Researcher: The target is L-rhamnose mutarotase from Sphingomonas, and the binder is a nanobody.

Target sequence: MTRALFALDLDNDPELIAAYEARHAPGSVWPEIVHDIRQRGYREMEIWRVANRLVMLAEIVPEGLTPSAPELQPIIDQWESEMDAYQRPIASGSPKWLPMTRIFALDEQPAA

Starting nanobody: EVQLVESGGGLVQAGGSLRLSCVASGIDIDVLSMAWYRQPPGNERDWVATIFQEKPYYADSVKGRFTVSRDNAKNTLYLQMNSLEPEDTATYYCWDAFPNIWGQGTLVTVSS

A model of the two together, with the target as the first chain:
């Protein structure tokens, strides 16, 4: 498994932030979206928030990800379009979820 | 705007070689997972090769003949195709898992 982290901001509006969290509560994410996430090769996925900043933590199968099944694409597009109401990409012209660079790993340090 | 643009396709004799390029704009390609897919005429899109955290993976049908690589300084993913066979005739697509986008494709025709 490979760990990956991503960052994304929300509009800094308490009502929109609360609504975004409600959309991600247990049982609230559309089943087709959950299915797509799993079949693409995500084995674990969590989204964490502080203020208007999100961090997604994912565990990905060793072979990497695969594209969504074509028949799922219309509902994926609809879900993403609805998420646009809440999300504010960190960088203009960039994808929403930006991959993060790991700059420190304790396991890579010498024994002390 | 994030875009992937493939190039390098064309007509080649069986046993020949081609090198495909996929140039990314609007994102850096040093992220986790990119892949090549191909769609033979009248058929579904098939996986060809993936580069995931700098490790290459290949479909059995292309192992030993194709090499996937990337050049982060040029923001470009490559597919080196050697020992081409008529069965390799297809439109070749570049795919980037983050942000889950496809290029428009480049046609490769291998004549006997």
């Amino acid at each position: 498994m490979t760990r990956a982290l991503f960052a994304l901001d929300l509009d800094n509006d308490p009502e929109l932030i609360a609504a975004y969290e409600a959309r991600h509560a247990p049982g609230s994410v559309w089943p087709e979206i959950v299915h797509d996430i799993r079949q693409r090769g995500y084995r674990e996925m969590e989204i964490w928030r502080v203020a208007n900043r999100l961090v997604m933590l994912a565990e990905i199968v060793p072979e990497g990800l695969t594209p969504s099944a074509p028949e799922l694409q219309p509902i994926i597009d609809q879900w993403e379009s609805e998420m646009d109401a809440y999300q504010r990409p960190i960088a203009s012209g960039s994808p929403k979820w930006l991959p993060m660079t790991r700059i420190f790993a304790l396991d890579e340090q010498p024994a002390a | 705007e994030v875009q992937l643009v493939e190039s390098g396709g064309g007509l080649v004799q069986a046993g020949g070689s081609l090198r495909l390029s996929c140039v990314a704009s609007g994102i850096d390609i040093d992220v986790l997972s990119m892949a090549w897919y191909r769609q033979p005429p009248g058929n579904e899109r098939d996986w060809v090769a993936t580069i995931f955290q700098e490790k290459p993976y290949y479909a059995d049908s292309v192992k030993g003949r194709f090499t996937v690589s990337r050049d982060n300084a040029k923001n470009t993913l490559y597919l080196q195709m050697n020992s081409l066979e008529p069965e390799d005739t297809a439109t070749y697509y570049c795919w980037d898992a983050f942000p889950n986008i496809w290029g428009q494709g480049t046609l490769v025709t291998v004549s006997s």

Where does the nanobody sit?

Modeller: On a patch of strands and loops. Numbered sequentially rather than by an antibody scheme, its CDR1 and CDR2 reach the target's strand residues T2, A4 and I60. CDR2, CDR3 and the framework line the target loop from P62 to P67, while CDR1 and CDR3 also meet a second loop around target P95. All structures and binding outcomes here are computed predictions, not measurements.

Researcher: Is predicted binding diminished in the mutant with G26R, I27T and N100L?

Modeller: Yes, it is predicted to be diminished. In the starting design, I27 in CDR1 rests against target P95, while its neighbour G26 and N100 in CDR3 only graze the target. The mutant cannot be placed reliably, so contacts don't reveal which mutation is responsible. The starting design remains the parent sequence.

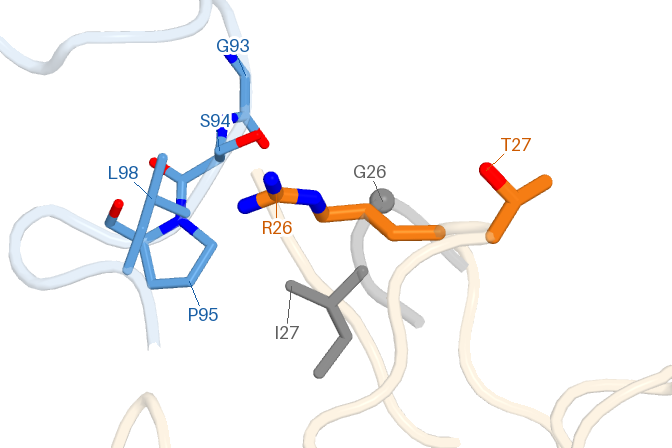
G26R and I27T are laid onto the earlier pose near target G93, S94, P95 and L98, with old side chains gray, new ones orange and target residues blue. The close-ups each come from a single predicted structure, whose polar contacts are dashed; a bond that most other predictions lack is treated as absent in the text.

Researcher: Do S33Q and Y57S together do anything to binding at all?

Modeller: Yes, they greatly strengthen predicted binding. In CDR1, S33 hardly reaches target G64 and L65, whereas Q33 lies against both and hydrogen-bonds to the L65 backbone. In CDR2, Y57S gives up a hydrogen bond to the target's P62 backbone and contact with its E63. Glutamine's longer reach plausibly outweighs that loss, though neither mutation is isolated. Both are carried forward.

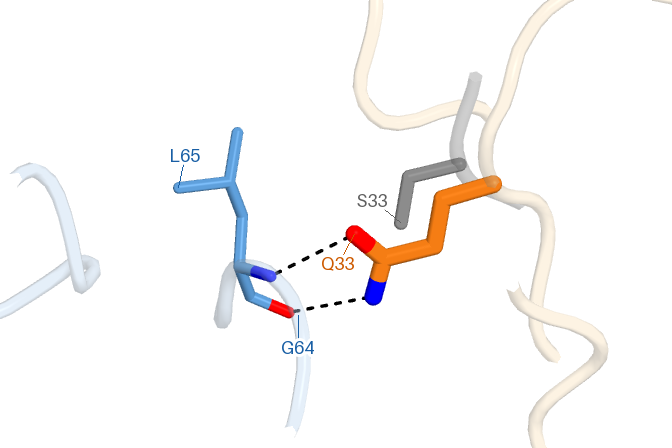
S33Q is shown with target G64 and L65.

Researcher: Will Q53L let the binder engage the target more strongly?

Modeller: No, it is expected to bind about as strongly. Q53 in CDR2 touches target T2 and hydrogen-bonds to it. Leucine keeps the contact without the bond, and binder N100 gains a hydrogen bond to target S68. The changes may offset each other, or both may matter little. The parent sequence keeps Q53.

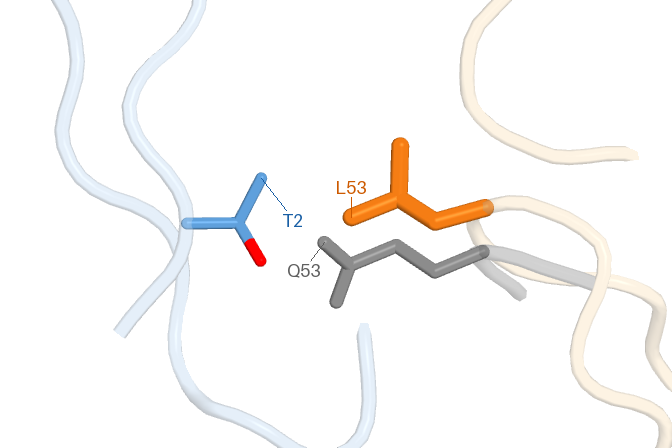
Q53L is shown with target T2.

Researcher: Is binding lost with P99Y?

Modeller: No, the prediction is a gain. This CDR3 position meets target P95 either way, but tyrosine adds a hydrogen bond to the backbone of target W97. Elsewhere, binder N100 bonds to target S68, and binder V2 leaves target S94. An aromatic ring with a polar tip probably suits a loop offering both proline and exposed backbone. P99Y joins the parent sequence.

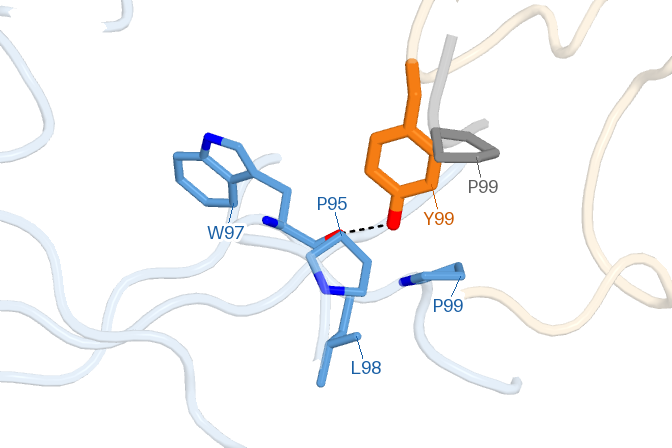
The binder's P99Y is shown with target P95, W97, L98 and P99.

Researcher: Do F52L, Y58S and A97Y undermine what the parent sequence already does well?

Modeller: No, they build on it, improving predicted binding. In CDR2, F52 touches target T2, E63 and G64, whereas L52 touches T2 and I60. Binder position 58 has no lasting contact either way. In CDR3, A97Y keeps target L65 and trades a backbone hydrogen bond to target R40 for contact with F6 and a hydrogen bond to Y42.

The pose also shifts. Binder L32 gains target F6 and P99, and framework W47 gains target E63, while binder V2 and Y37 lose packing and Q53 loses its bond to target T2. Tyrosine may fill space that alanine leaves empty, but this mutant cannot apportion the credit. All three are kept.

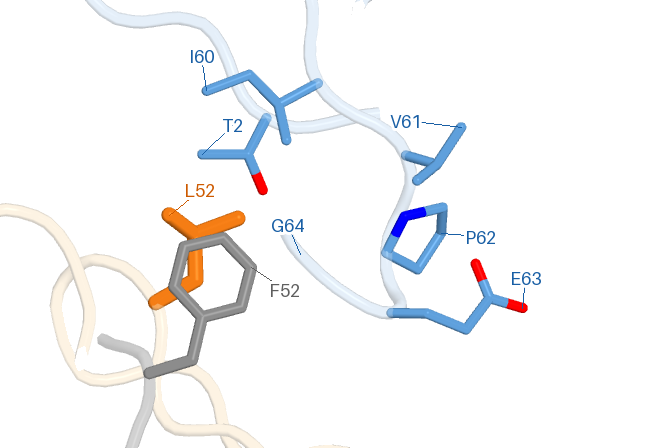
F52L is shown with target T2 and I60 through G64.

Researcher: Categorise L52D with Y97R and F98L: affinity-enhancing, affinity-reducing or affinity-neutral.

Modeller: Strongly affinity-reducing, as modelled. In the parent sequence, L52 covers target T2 and I60, Y97 covers target F6 and L65, and F98 in CDR3 lies along target S94, P95, L98 and P99. No dependable pose emerges for the mutant. Putting two charges against largely nonpolar surfaces is a likely cost, though the effects can't be separated. None is kept.

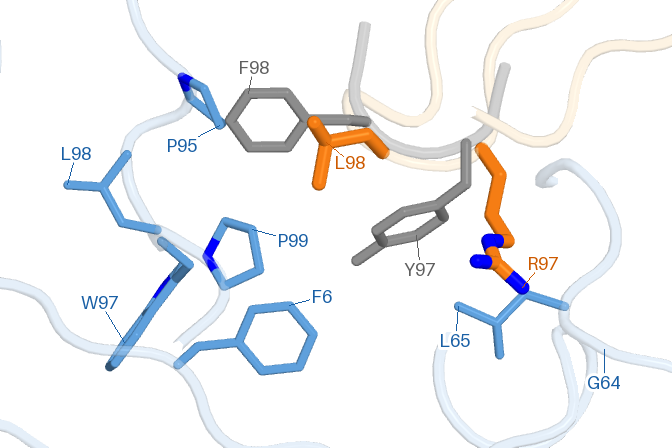
F98L and Y97R are shown with target residues including F6, L65, P95 and P99.

Researcher: Is binding diminished with L52F alone?

Modeller: Yes, predicted binding is greatly diminished. The restored phenylalanine keeps target T2 but touches G64 instead of I60. Binder Y37 regains target P67, yet binder L32 loses target F6 and P99, and binder W47 loses target E63. In this background, the larger ring seems to disturb how the rest of the nanobody sits. L52 stays.

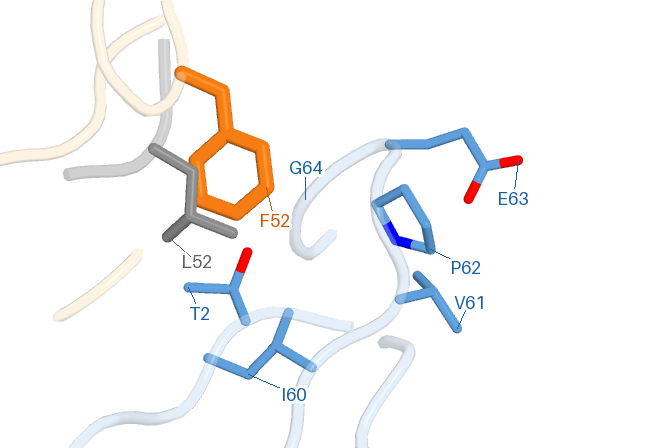
L52F is shown with target T2 and I60 through G64.

Researcher: Do K55E and N100D do anything to binding at all?

Modeller: Not really, they are predicted to be neutral. K55 in CDR2 only brushes target T2, and glutamate makes no stable contact. Binder position 100 skims target P67 as either residue. Both are probably too peripheral for added negative charge to matter. The parent sequence is unchanged.

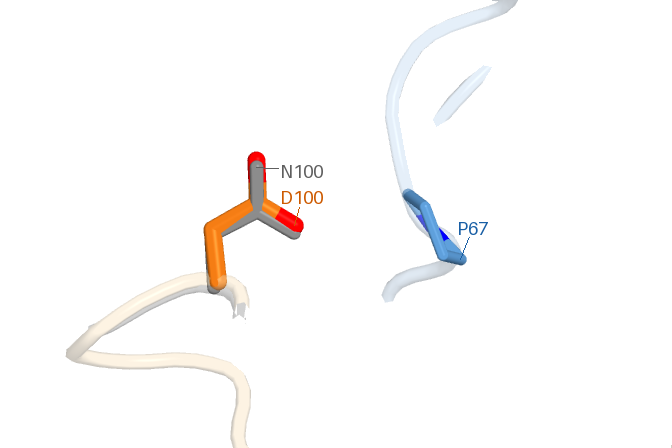
N100D is shown with target P67.

Researcher: Will L52F, Q53R and F98Q let the binder engage the target more strongly?

Modeller: No, far less strongly in the prediction. Binder R53 preserves glutamine's contact with target T2 and its bond to the R3 backbone. Binder Q98 holds target P95 and P99 but drops S94 and L98. Binder F52 adds target P62 and G64, yet binder L32 loses target P99, and binder W47 and T50 lose interactions with target E63. Since L52F is harmful alone, it could explain the decline. None is adopted.

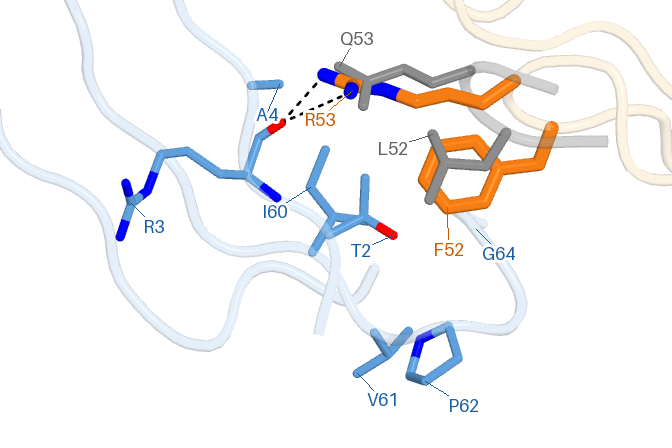
L52F and Q53R are shown with target residues including T2, R3, I60, P62 and G64.

Researcher: Is binding lost with D30S?

Modeller: Yes, computed binding declines sharply. Neither aspartate nor serine at this CDR1 position touches the target consistently, so the contacts don't explain it. Aspartate might support the loop's shape or contribute longer-range electrostatics. D30 stays.

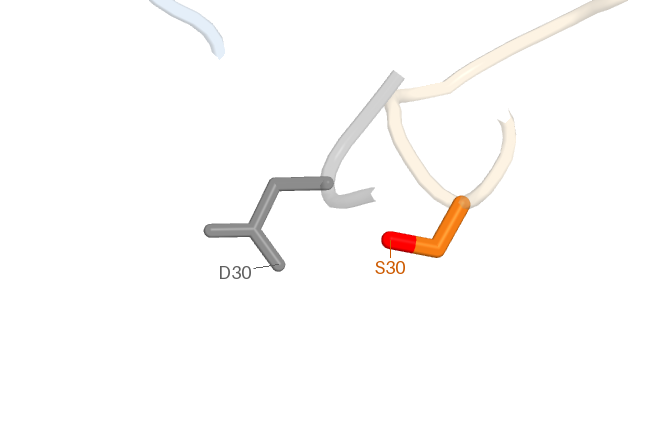
D30S is shown with the old binder laid onto the new pose and no target residue close enough to draw.

Researcher: Does Q33Y undermine what the parent sequence already does well?

Modeller: Yes, it severely undermines predicted binding. Binder Q33 fits against target G64 and L65 and bonds to the L65 backbone, while the tyrosine mutant has no trustworthy placement. A bulky, rigid ring probably cannot reproduce the flexible amide's fit. Q33 is retained.

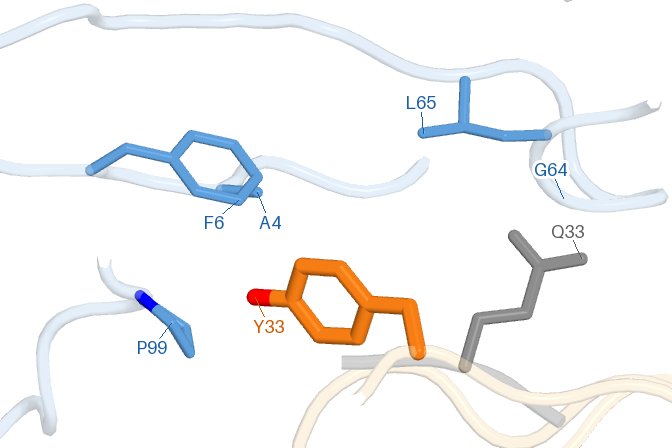
Q33Y is shown with target A4, F6, G64, L65 and P99.

Researcher: Categorise F98V: affinity-enhancing, affinity-reducing or affinity-neutral.

Modeller: Affinity-enhancing, by prediction. Valine keeps target P95 and P99 while giving up S94 and L98. Binder Y97 gains a hydrogen bond to target R40, although binder T50 lets go of target E63. A compact hydrophobic residue may let neighbouring CDR3 residues settle better, even while touching less itself. F98V is carried forward.

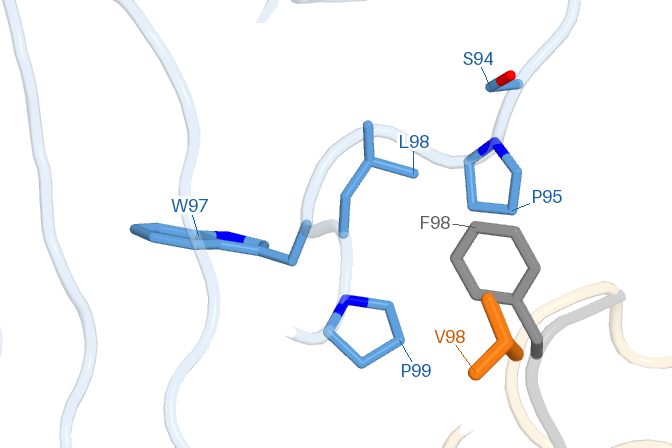
F98V is shown with target S94, P95, W97, L98 and P99.

Researcher: Is binding diminished with K55E alone?

Modeller: No, modelled binding is undiminished, staying about the same. Lysine makes only glancing contact with target M1 and T2, and glutamate has no persistent partner. That fits an edge position where charge matters little. The parent sequence keeps K55.

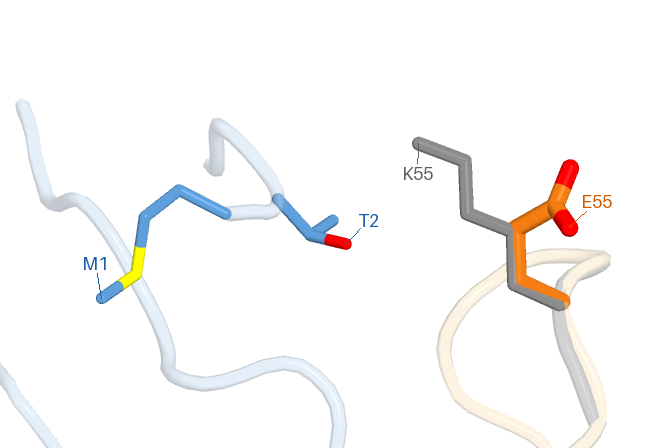
K55E is shown with target M1 and T2.

Researcher: Does L32F do anything to binding at all?

Modeller: Yes, it is predicted to strengthen it. L32 in CDR1 meets target F6 and P99, and phenylalanine extends that to A4 and I60, apparently filling the hydrophobic patch more fully. Nearby, binder I29 gains target P99 and binder D30 hydrogen-bonds to target T101, though binder Q53 loses its bond to the target's R3 backbone. L32F joins the parent sequence.

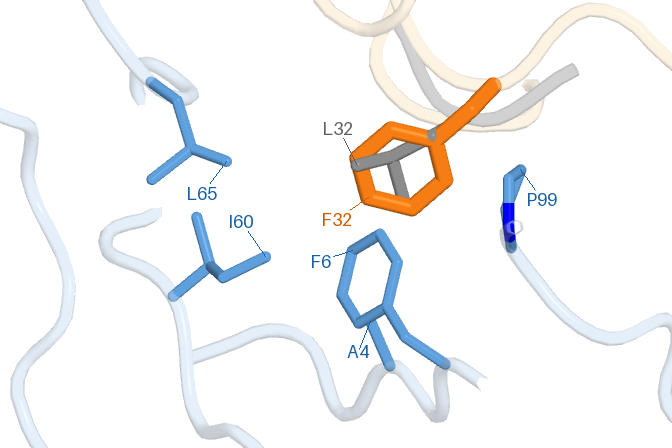
L32F is shown with target A4, F6, I60, L65 and P99.

Researcher: Will Y99N let the binder engage the target more strongly?

Modeller: No, it is expected to bind far less strongly. Binder Y99 rests on target P95, which asparagine scarcely reaches. Binder I29 also loses target P99, and the hydrogen bonds from binder D30 and Y97 to target T101 and R40 disappear. The ring may therefore brace both CDR3 and CDR1 against the target. Y99 stays.

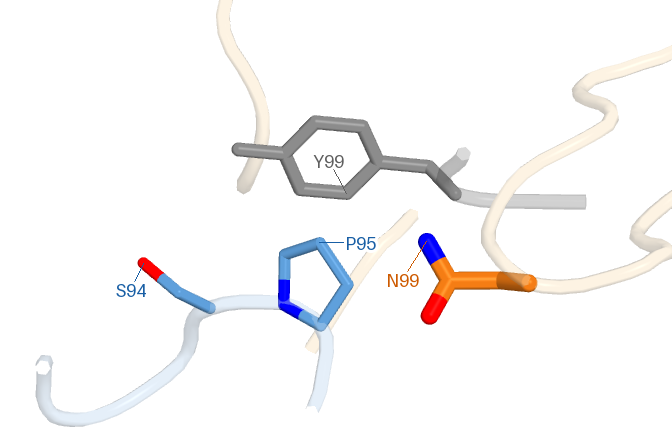
Y99N is shown with target S94 and P95.

Researcher: Is binding lost with F32W, Q53H and W95L?

Modeller: Yes, predicted binding falls steeply. Binder W32 loses phenylalanine's contact with target I60, and position 53 stays marginal. In CDR3, W95 spans target L65, T66 and P67, while leucine reaches only P67. The pose shifts, bringing binder V2 and I27 onto target P95 but breaking contacts made by binder I29, D30 and W47. Too much bulk at 32 or too little at 95 could be responsible. None is kept.

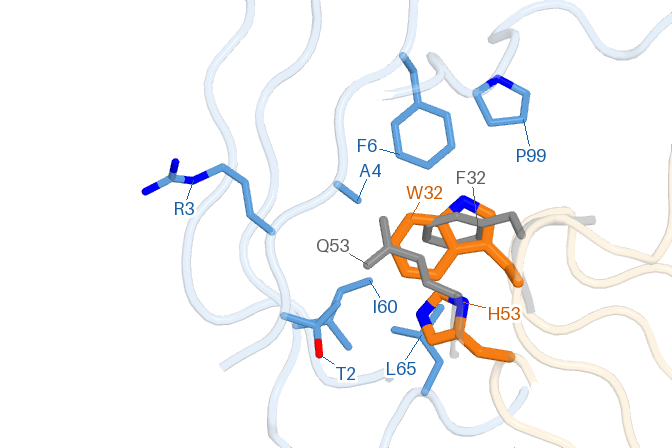
F32W and Q53H are shown with target residues including T2, A4, F6, I60 and P99.

Researcher: Which design is best overall?

Modeller: The one carrying L32F, S33Q, F52L, Y57S, Y58S, A97Y, F98V and P99Y. It is predicted to bind far better than the start, and its interface is modelled with confidence.

Final nanobody: EVQLVESGGGLVQAGGSLRLSCVASGIDIDVFQMAWYRQPPGNERDWVATILQEKPSSADSVKGRFTVSRDNAKNTLYLQMNSLEPEDTATYYCWDYVYNIWGQGTLVTVSS

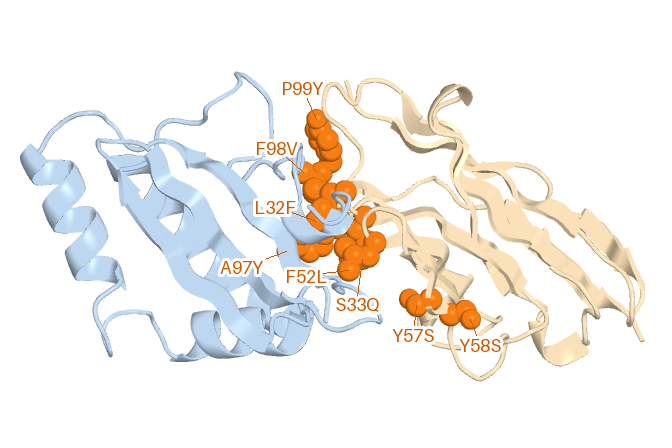
The final complex is shown with the target pale blue, the binder pale orange and the side chains that differ from the start as orange spheres.

Researcher: What does this target want from a binder?

Modeller: The predictions favor closely sized hydrophobic side chains flanked by hydrogen bonds. Binder F32 covers target A4, F6, I60 and P99, while leucine suits position 52, against target T2 and I60. Along one loop, binder Q33 supplies an amide for the target's L65 backbone, binder W95 lays a broad ring over target L65 to P67, and framework aromatics Y37, W47 and W102 add packing. At the other loop, around target P95, a compact V98 and an aromatic Y99 are favored. Binder Y97 combines contact with target L65 and hydrogen bonds to R40 and Y42, and binder D30, which bonds to target T101, is worth keeping.

Leucine at binder position 53 and negative charge at 55 or 100 make little predicted difference. The predictions argue against phenylalanine at 52, tyrosine at 33, serine at 30 and asparagine at 99. Less certainly, because these mutations come in groups, they also disfavor charges at 52 and 97, tryptophan at 32 and leucine at 95.